# Editing a nanobody against maize profilin-8

The target is profilin-8 from Zea mays: SWQAYVDEHLMCEIEGHHLTSAAIVGHDGAAWAQSTAFPEFKTEDMANIMKDFDEPGHLAPTGLFLGPTKYMVIQGEPGAVIRGKKGSGGITVKKTGQALVVGIYDEPMTPGQCNMVVERLGDYLLKQGL

The starting nanobody, numbered sequentially along its chain: EVQLVESGGGLVQPGRSLTLSCAASGFNSIMQPMGWYRQAPGKQRELVAAILLALTDYADSVKGRFTISRDNAKNSIYLQMNSLRPEDTALYYCAAENPSGSTSYWGQGTQVTVSS

Co-folded model of the target and the binder:
Amino acid sequence: SWQAYVDEHLMCEIEGHHLTSAAIVGHDGAAWAQSTAFPEFKTEDMANIMKDFDEPGHLAPTGLFLGPTKYMVIQGEPGAVIRGKKGSGGITVKKTGQALVVGIYDEPMTPGQCNMVVERLGDYLLKQGL
Amino acid sequence: EVQLVESGGGLVQPGRSLTLSCAASGFNSIMQPMGWYRQAPGKQRELVAAILLALTDYADSVKGRFTISRDNAKNSIYLQMNSLRPEDTALYYCAAENPSGSTSYWGQGTQVTVSS
């Protein structure tokens, strides 16, 4: 199941730490799987994220929202990765051909560790044709 | 229309092998979790094996004896059943889910009977 991918490949231990929460979401905004603590989000939240992938910079002036939660958009990889910050934590969103791989972290996990685990799964899915 | 068509069932003696096949049509199976379930008379349907990309999972009762595999070119999955036992006797179903798991698709089933 896609839940097994979230549980085993996103919520796994990375250098002694874990993501706070994670999800795999279709480009249409439908969740394929998510960890228990993943924030509520609306279909429009994912539509806005997809629009930024299509037109890099779309989210920069307003921020990345997951329901009531706002992340300040920071340097990502246009068309491929969106990264955001909130307080001591943040978010990484990796786009694949069919899905968005999303990881949310807080201290003591670093932004780099979050990026590594999220992008590793995203790259794997891309290699599989997803 | 999504269709799942199982084949390969039959009557076999204990200790022998069978390979079940499931051909999928009406969707691309690569992003769909797929698997084999079985239901013996008077019992609830139970998961036998599941596959999604490289990730596989097996019921404890079949680990080491059964192997699930996928052929993406044929849009098909297989169940290699070795060292069959009388308790493996059941109607075997192929199943698939949409990625969110909100919709499940089922085949009609193929009977496997293991007896002397």
């Amino acid at each position: 199941s896609w839940q097994a991918y979230v549980d085993e490949h996103l919520m796994c231990e990375i250098e002694g730490h874990h993501l706070t929460s994670a999800a795999i979401v279709g480009h249409d905004g439908a969740a394929w799987a998510q960890s228990t603590a993943f924030p509520e989000f609306k279909t429009e939240d994912m539509a806005n994220i997809m629009k930024d992938f299509d037109e890099p910079g779309h989210l920069a002036p307003t921020g990345l929202f997951l329901g009531p939660t706002k992340y300040m958009v920071i340097q990502g990889e246009p068309g491929a990765v969106i990264r955001g910050k909130k307080g001591s934590g943040g978010i990484t969103v990796k786009k694949t051909g069919q899905a968005l791989v999303v990881g949310i972290y807080d201290e003591p996990m670093t932004p780099g560790q979050c990026n590594m685990v999220v992008e590793r799964l995203g790259d794997y899915l891309l290699k599989q044709g997803l | 229309e999504v269709q799942l068509v199982e084949s390969g069932g039959g009557l076999v003696q204990p200790g022998r092998s069978l390979t079940l096949s499931c051909a999928a049509s009406g969707f691309n199976s690569i992003m769909q979790p797929m698997g084999w379930y079985r239901q013996a008379p008077g019992k609830q349907r139970e998961l036998v094996a599941a596959i999604l990309l490289a990730l596989t999972d097996y019921a404890d009762s079949v680990k080491g004896r059964f192997t699930i595999s996928r052929d993406n070119a044929k849009n098909s999955i297989y169940l290699q059943m070795n060292s069959l036992r009388p308790e493996d006797t059941a109607l075997y179903y192929c199943a698939a889910e949409n990625p969110s798991g909100s919709t499940s698709y089922w085949g009609q089933g193929t009977q496997v009977t293991v007896s002397s």

Every effect on binding described here, like every structure, comes from computation rather than from an experiment.

Round 1. L52V and L55F, both in the binder's CDR2 loop, leave predicted binding essentially unchanged. The shorter valine still touches target S1 and W2 but loses Y5, while the phenylalanine extends position 55's contacts from target A4 and Y5 to E8 and H9. Gains and losses, including a few at other positions, may cancel. The starting design is kept.

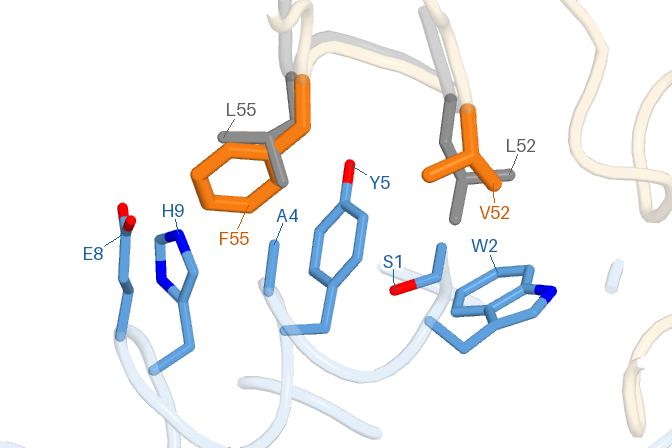
L52V and L55F beside target S1, W2, Y5, E8 and H9, with old side chains in gray, new ones in orange and target residues in blue. In every panel, a dashed line is a polar contact in that particular model; a bond that most other predictions lack is treated as absent in the text.

Round 2. A54Y, also in CDR2, has no appreciable predicted effect. The backbone hydrogen bonds to target Y5 and Y124 persist, and the new ring lies against both tyrosines and H9, with an added hydrogen bond to H9. These extra contacts do not explain the flat result, and alanine stays.

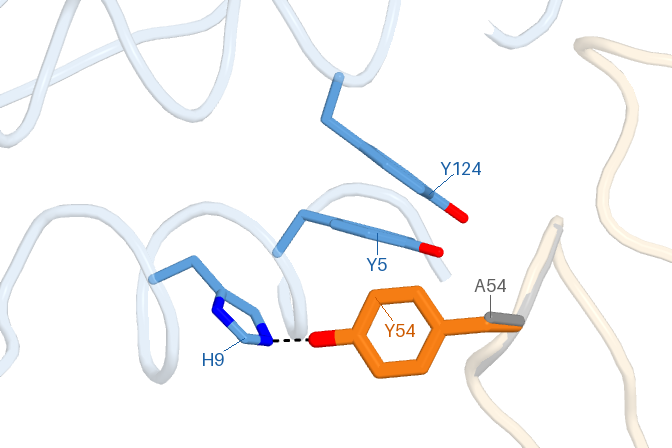
A54Y with target Y5, H9 and Y124.

Round 3. A54E, together with S100T in CDR3, is predicted to strengthen binding. Alanine's backbone hydrogen bonds to target Y5 and Y124 give way to a side chain that rests on Y124 and hydrogen-bonds to it, a natural pairing of carboxylate and tyrosine hydroxyl. Threonine, with its extra methyl group, settles against target W32, which serine only grazed. Either edit could be responsible, and both are carried forward.

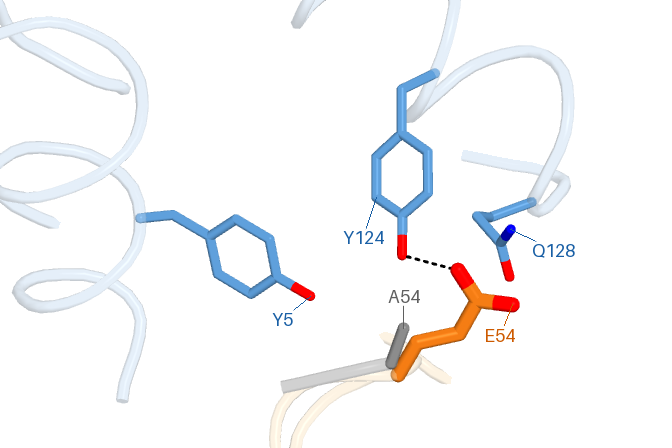
A54E with target Y5, Y124 and Q128.

Round 4. With I30N in CDR1 and P99A in CDR3, predicted binding is greatly reduced. In the best design so far, I30 lies against target Q128 and L130, and P99 against target W32. The edited binder cannot be placed reliably, so its contacts are unknown. Losing nonpolar surface at both spots is a plausible cause, and neither edit is kept.

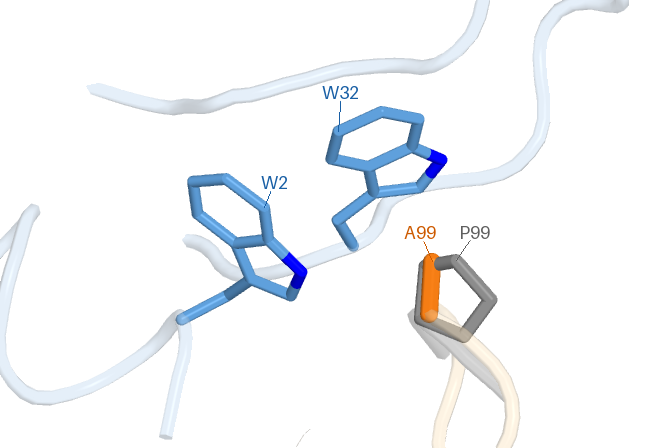
P99A with target W2 and W32.

Round 5. P33W in CDR1, paired with P99M, comes out far behind in the prediction. Before the edits, P33 touches target S1 and W2, and P99 touches target W32; afterwards there is no dependable bound arrangement to inspect. Replacing two compact, rigid prolines with larger residues may crowd the interface or reshape the loops. The pair is discarded.

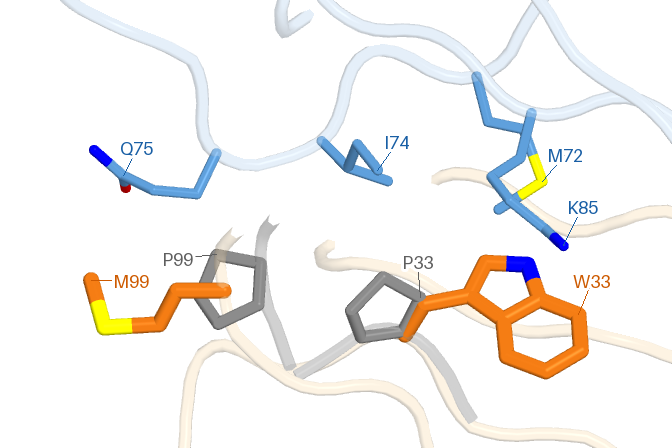
P33W and P99M with target M72, I74, Q75 and K85, the earlier binder superimposed on the new pose.

Round 6. P33Q alone improves predicted binding. Glutamine gives up proline's contact with target W2 but stays against S1 and hydrogen-bonds to its backbone, which a proline side chain cannot do. That polar link probably accounts for the gain, which comes even though binder T100 loses its contact with target W32. Q33 joins the best design so far.

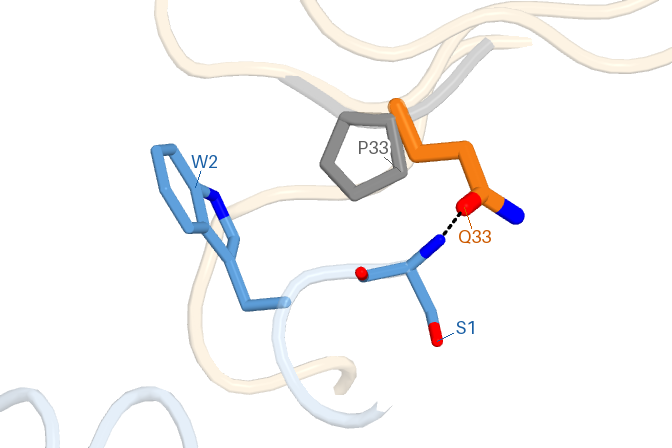
P33Q with target S1 and W2.

Round 7. After L55I, predicted binding is about the same. Leucine touches target Y5, and isoleucine touches both Y5 and A4 in the N-terminal helix. The two side chains share their size and nonpolar character, so moving the branch point seems to matter little here. Leucine remains.

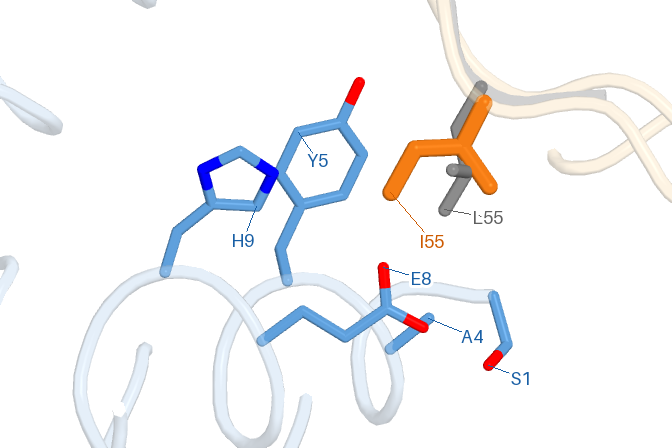
L55I with target S1, A4, Y5, E8 and H9.

Round 8. For M31G and Q32Y, neighbours in CDR1, the predicted effect is positive. Glycine preserves the backbone hydrogen bond to target W2 while shedding methionine's contacts with target W32 and Q98. Binder position 32 makes no lasting contact as either residue, so the contacts do not explain the gain. Glycine may let the loop sit more comfortably, or tyrosine may support its shape. Both edits are carried forward.

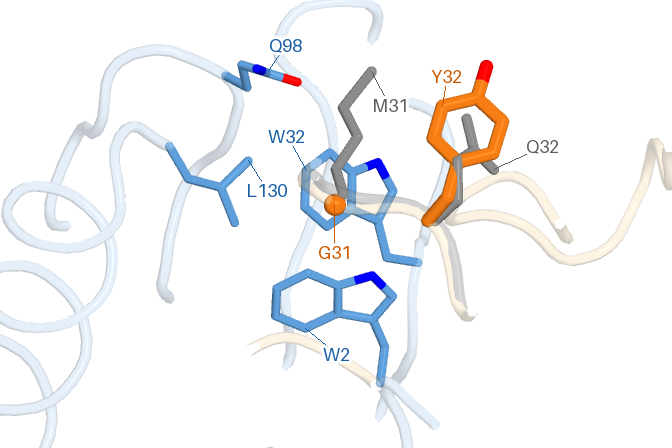
M31G and Q32Y with target W2, W32, Q98 and L130.

Round 9. E54G comes out level with the best design so far in the prediction. The side-chain interactions with target Y124 disappear, but the glycine backbone hydrogen-bonds to Y5 and Y124. Nearby, binder L55 gains a backbone hydrogen bond to Y5, and binder L53 trades target L130 for Y124. Backbone bonding apparently makes up for the missing side chain. E54 is retained.

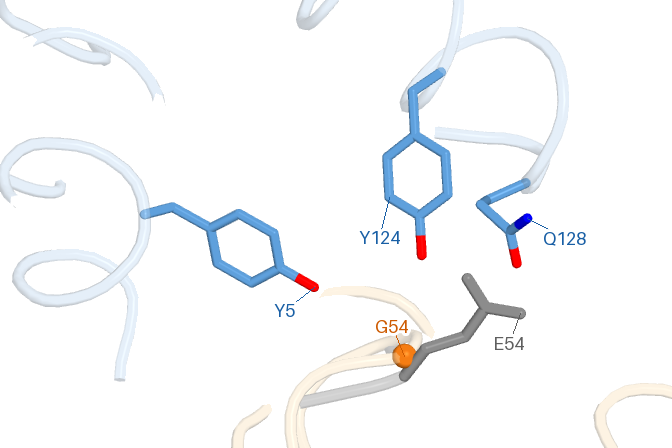
E54G with target Y5, Y124 and Q128.

Round 10. Combining G31L with L55F is predicted to weaken binding sharply. Leucine keeps the backbone bond to target W2 and adds contacts with W32, Q98 and L130, while phenylalanine reaches beyond target Y5 to E8 and H9. Binder E54, however, loses its hydrogen bond to target Y124, so the added bulk may shift how the binder sits. L55F was tolerated in round 1, which casts suspicion on G31L, but the surrounding sequence differed. Both edits are dropped.

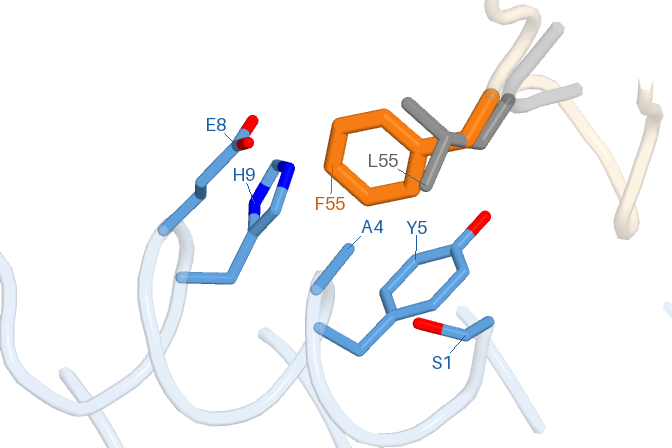
L55F with target S1, A4, Y5, E8 and H9.

Round 11. Q33E and the CDR2 edit D57E make little difference to predicted binding. Glutamate, close to glutamine in shape, reproduces its contact with target S1 and its hydrogen bond to that residue's backbone. Position 57 has no stable contact before or after. Binder L53 picks up target Y124 and binder L55 a backbone bond to target Y5, without evident benefit. Neither edit is adopted.

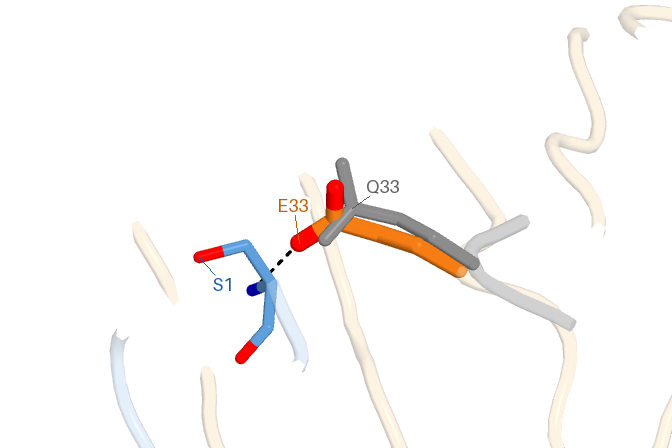
Q33E with target S1.

Round 12. L53Y, in CDR2, reduces predicted binding. Leucine bridges the two ends of the target chain, touching W2 and Y5 at one end and Q128 and L130 at the other. Tyrosine keeps W2 and Q128 and adds Y124, but loses Y5 and L130. Next door, binder E54 exchanges its side-chain hydrogen bond to Y124 for one to target H9 and a backbone bond to Y124. A long, flat ring with a polar tip probably fits this largely nonpolar site less well, and leucine stays.

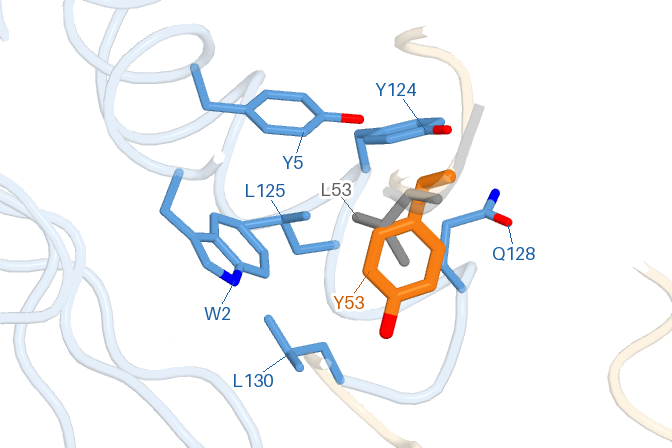
L53Y with target W2, Y5, Y124, L125, Q128 and L130.

Round 13. Q33E with E54A leaves predicted binding much as it was. E33 holds target S1 as glutamine does. Alanine loses the side-chain interactions with target Y124, but binder L53 now touches that ring, and the backbones of binder residues 54 and 55 bond to target Y5. As in round 9, the loop seems to have an equally serviceable alternative arrangement. The best design so far stands.

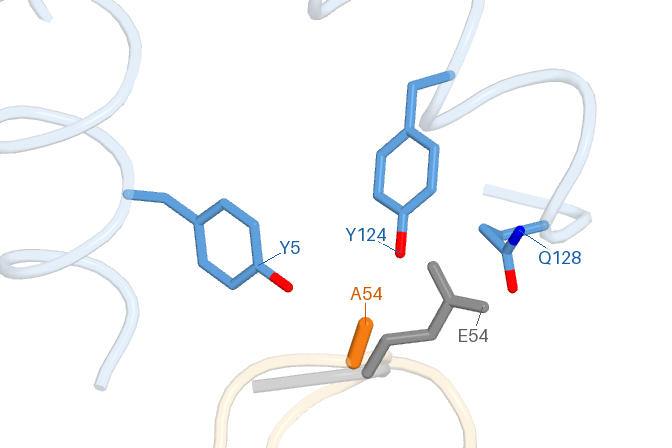
E54A with target Y5, Y124 and Q128.

Round 14. The predicted effect of L55R and P99G is negative. Arginine keeps target Y5, adds A4 and forms a salt bridge with E8, but glycine only brushes target W2 and W32, where proline sat against W32. Binder L53 also loses target Q128 and L130, and binder Q33 no longer rests on S1, although binder E54 gains Q128. Losing the proline may unsettle more than the salt bridge repays, but the two effects cannot be separated. Neither edit is kept.

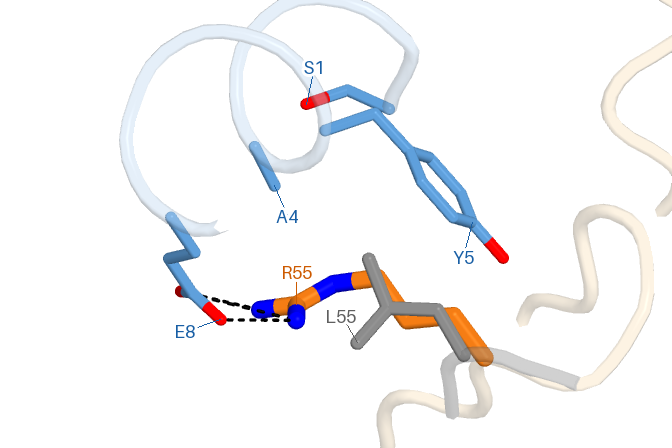
L55R with target S1, A4, Y5 and E8.

Round 15. E54G, this time with S102E in CDR3, comes out slightly behind in the prediction. Glycine again replaces the side-chain interactions with backbone bonds to target Y5 and Y124, while position 102 has no persistent contact in either form. Binder L53 gains target Y124 but loses W2. Since E54G alone was neutral, the small cost may come from S102E or from the combination, and the pair is set aside.

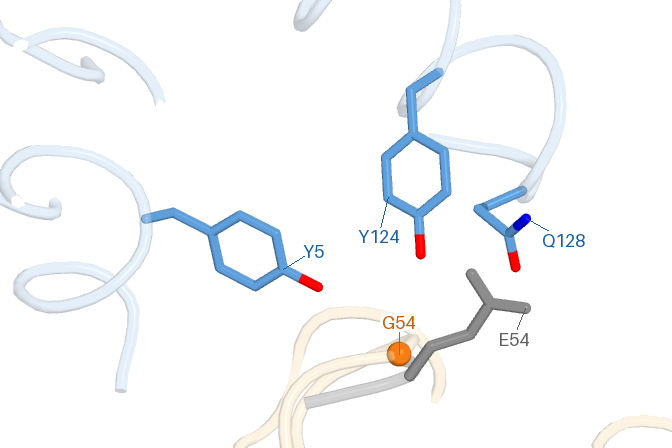
E54G beside target Y5, Y124 and Q128.

Round 16. With Q33E and E54G together, predicted binding is effectively unchanged. The link to target S1 survives, glycine bonds to target Y124 through its backbone, and binder L55 adds a backbone bond to target Y5. Binder L53 loses target W2 here too, so that loss alone is unlikely to explain the dip in round 15. The edits are not carried forward.

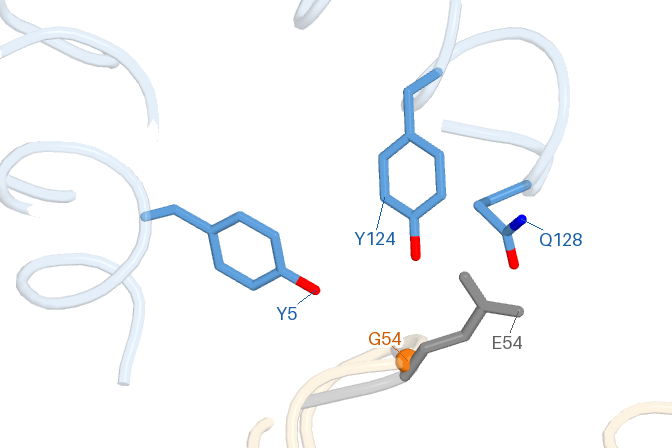
E54G shown with target Y5, Y124 and Q128.

Round 17. P99L is predicted to weaken binding. Leucine touches target W32 as proline does, and binder E54 and L55 even gain backbone hydrogen bonds to target Y124 and Y5, so the contacts offer no clear cause. Proline's ring restricts the backbone and may hold CDR3 in a useful shape, an idea consistent with the paired alanine, methionine and glycine edits at this position. P99 stays.

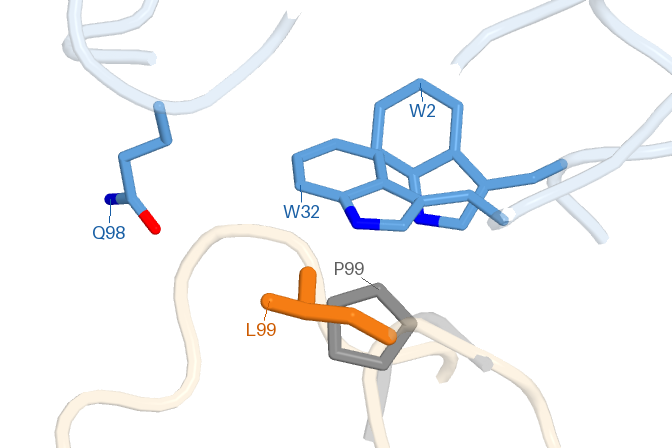
P99L with target W2, W32 and Q98.

The best design overall is the one reached in round 8. It carries M31G, Q32Y, P33Q, A54E and S100T, its interface is modelled with confidence, and its predicted binding is greatly improved over the start.

Its sequence is: EVQLVESGGGLVQPGRSLTLSCAASGFNSIGYQMGWYRQAPGKQRELVAAILLELTDYADSVKGRFTISRDNAKNSIYLQMNSLRPEDTALYYCAAENPTGSTSYWGQGTQVTVSS

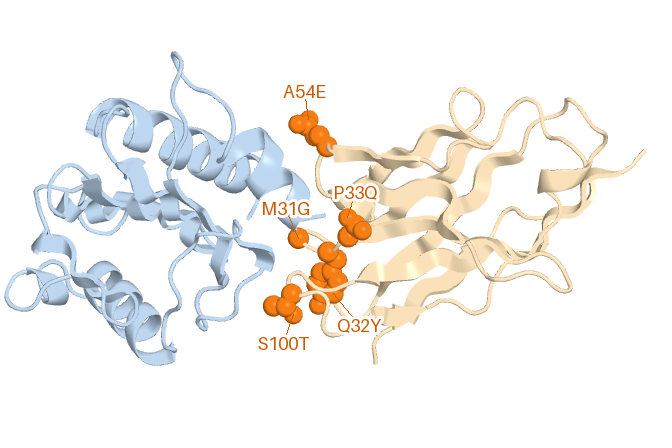
The whole final complex, with the target in pale blue, the binder in pale orange and the side chains that differ from the start as orange spheres.

The predictions favor a binder that covers the target's N-terminal and C-terminal helices with moderately sized nonpolar side chains. Binder L53 spans target W2, Y5, Q128 and L130, flanked by binder L52 on S1, W2 and Y5 and by binder I30 on G129 and L130. In CDR3, proline is preferred at position 99, against target W32. At position 33 the predictions favor a polar side chain that reaches the backbone of target S1: glutamine, with glutamate apparently doing as well. Position 31 needs only its backbone to bond to target W2, and glycine there is favored in combination with tyrosine at binder position 32.

Binder positions 54 and 55 allow more choice. Glutamate at 54 hydrogen-bonds to target Y124, but small residues that bond through the backbone do about as well, and either leucine or isoleucine at 55 can cover target Y5. The predictions argue against replacing P99 or putting tyrosine at 53. On the less direct evidence of paired edits, they also argue against asparagine at 30, tryptophan at 33, and adding bulk at 31 and 55 together. On this surface, they favor a compact fit over larger side chains that simply touch more of the target.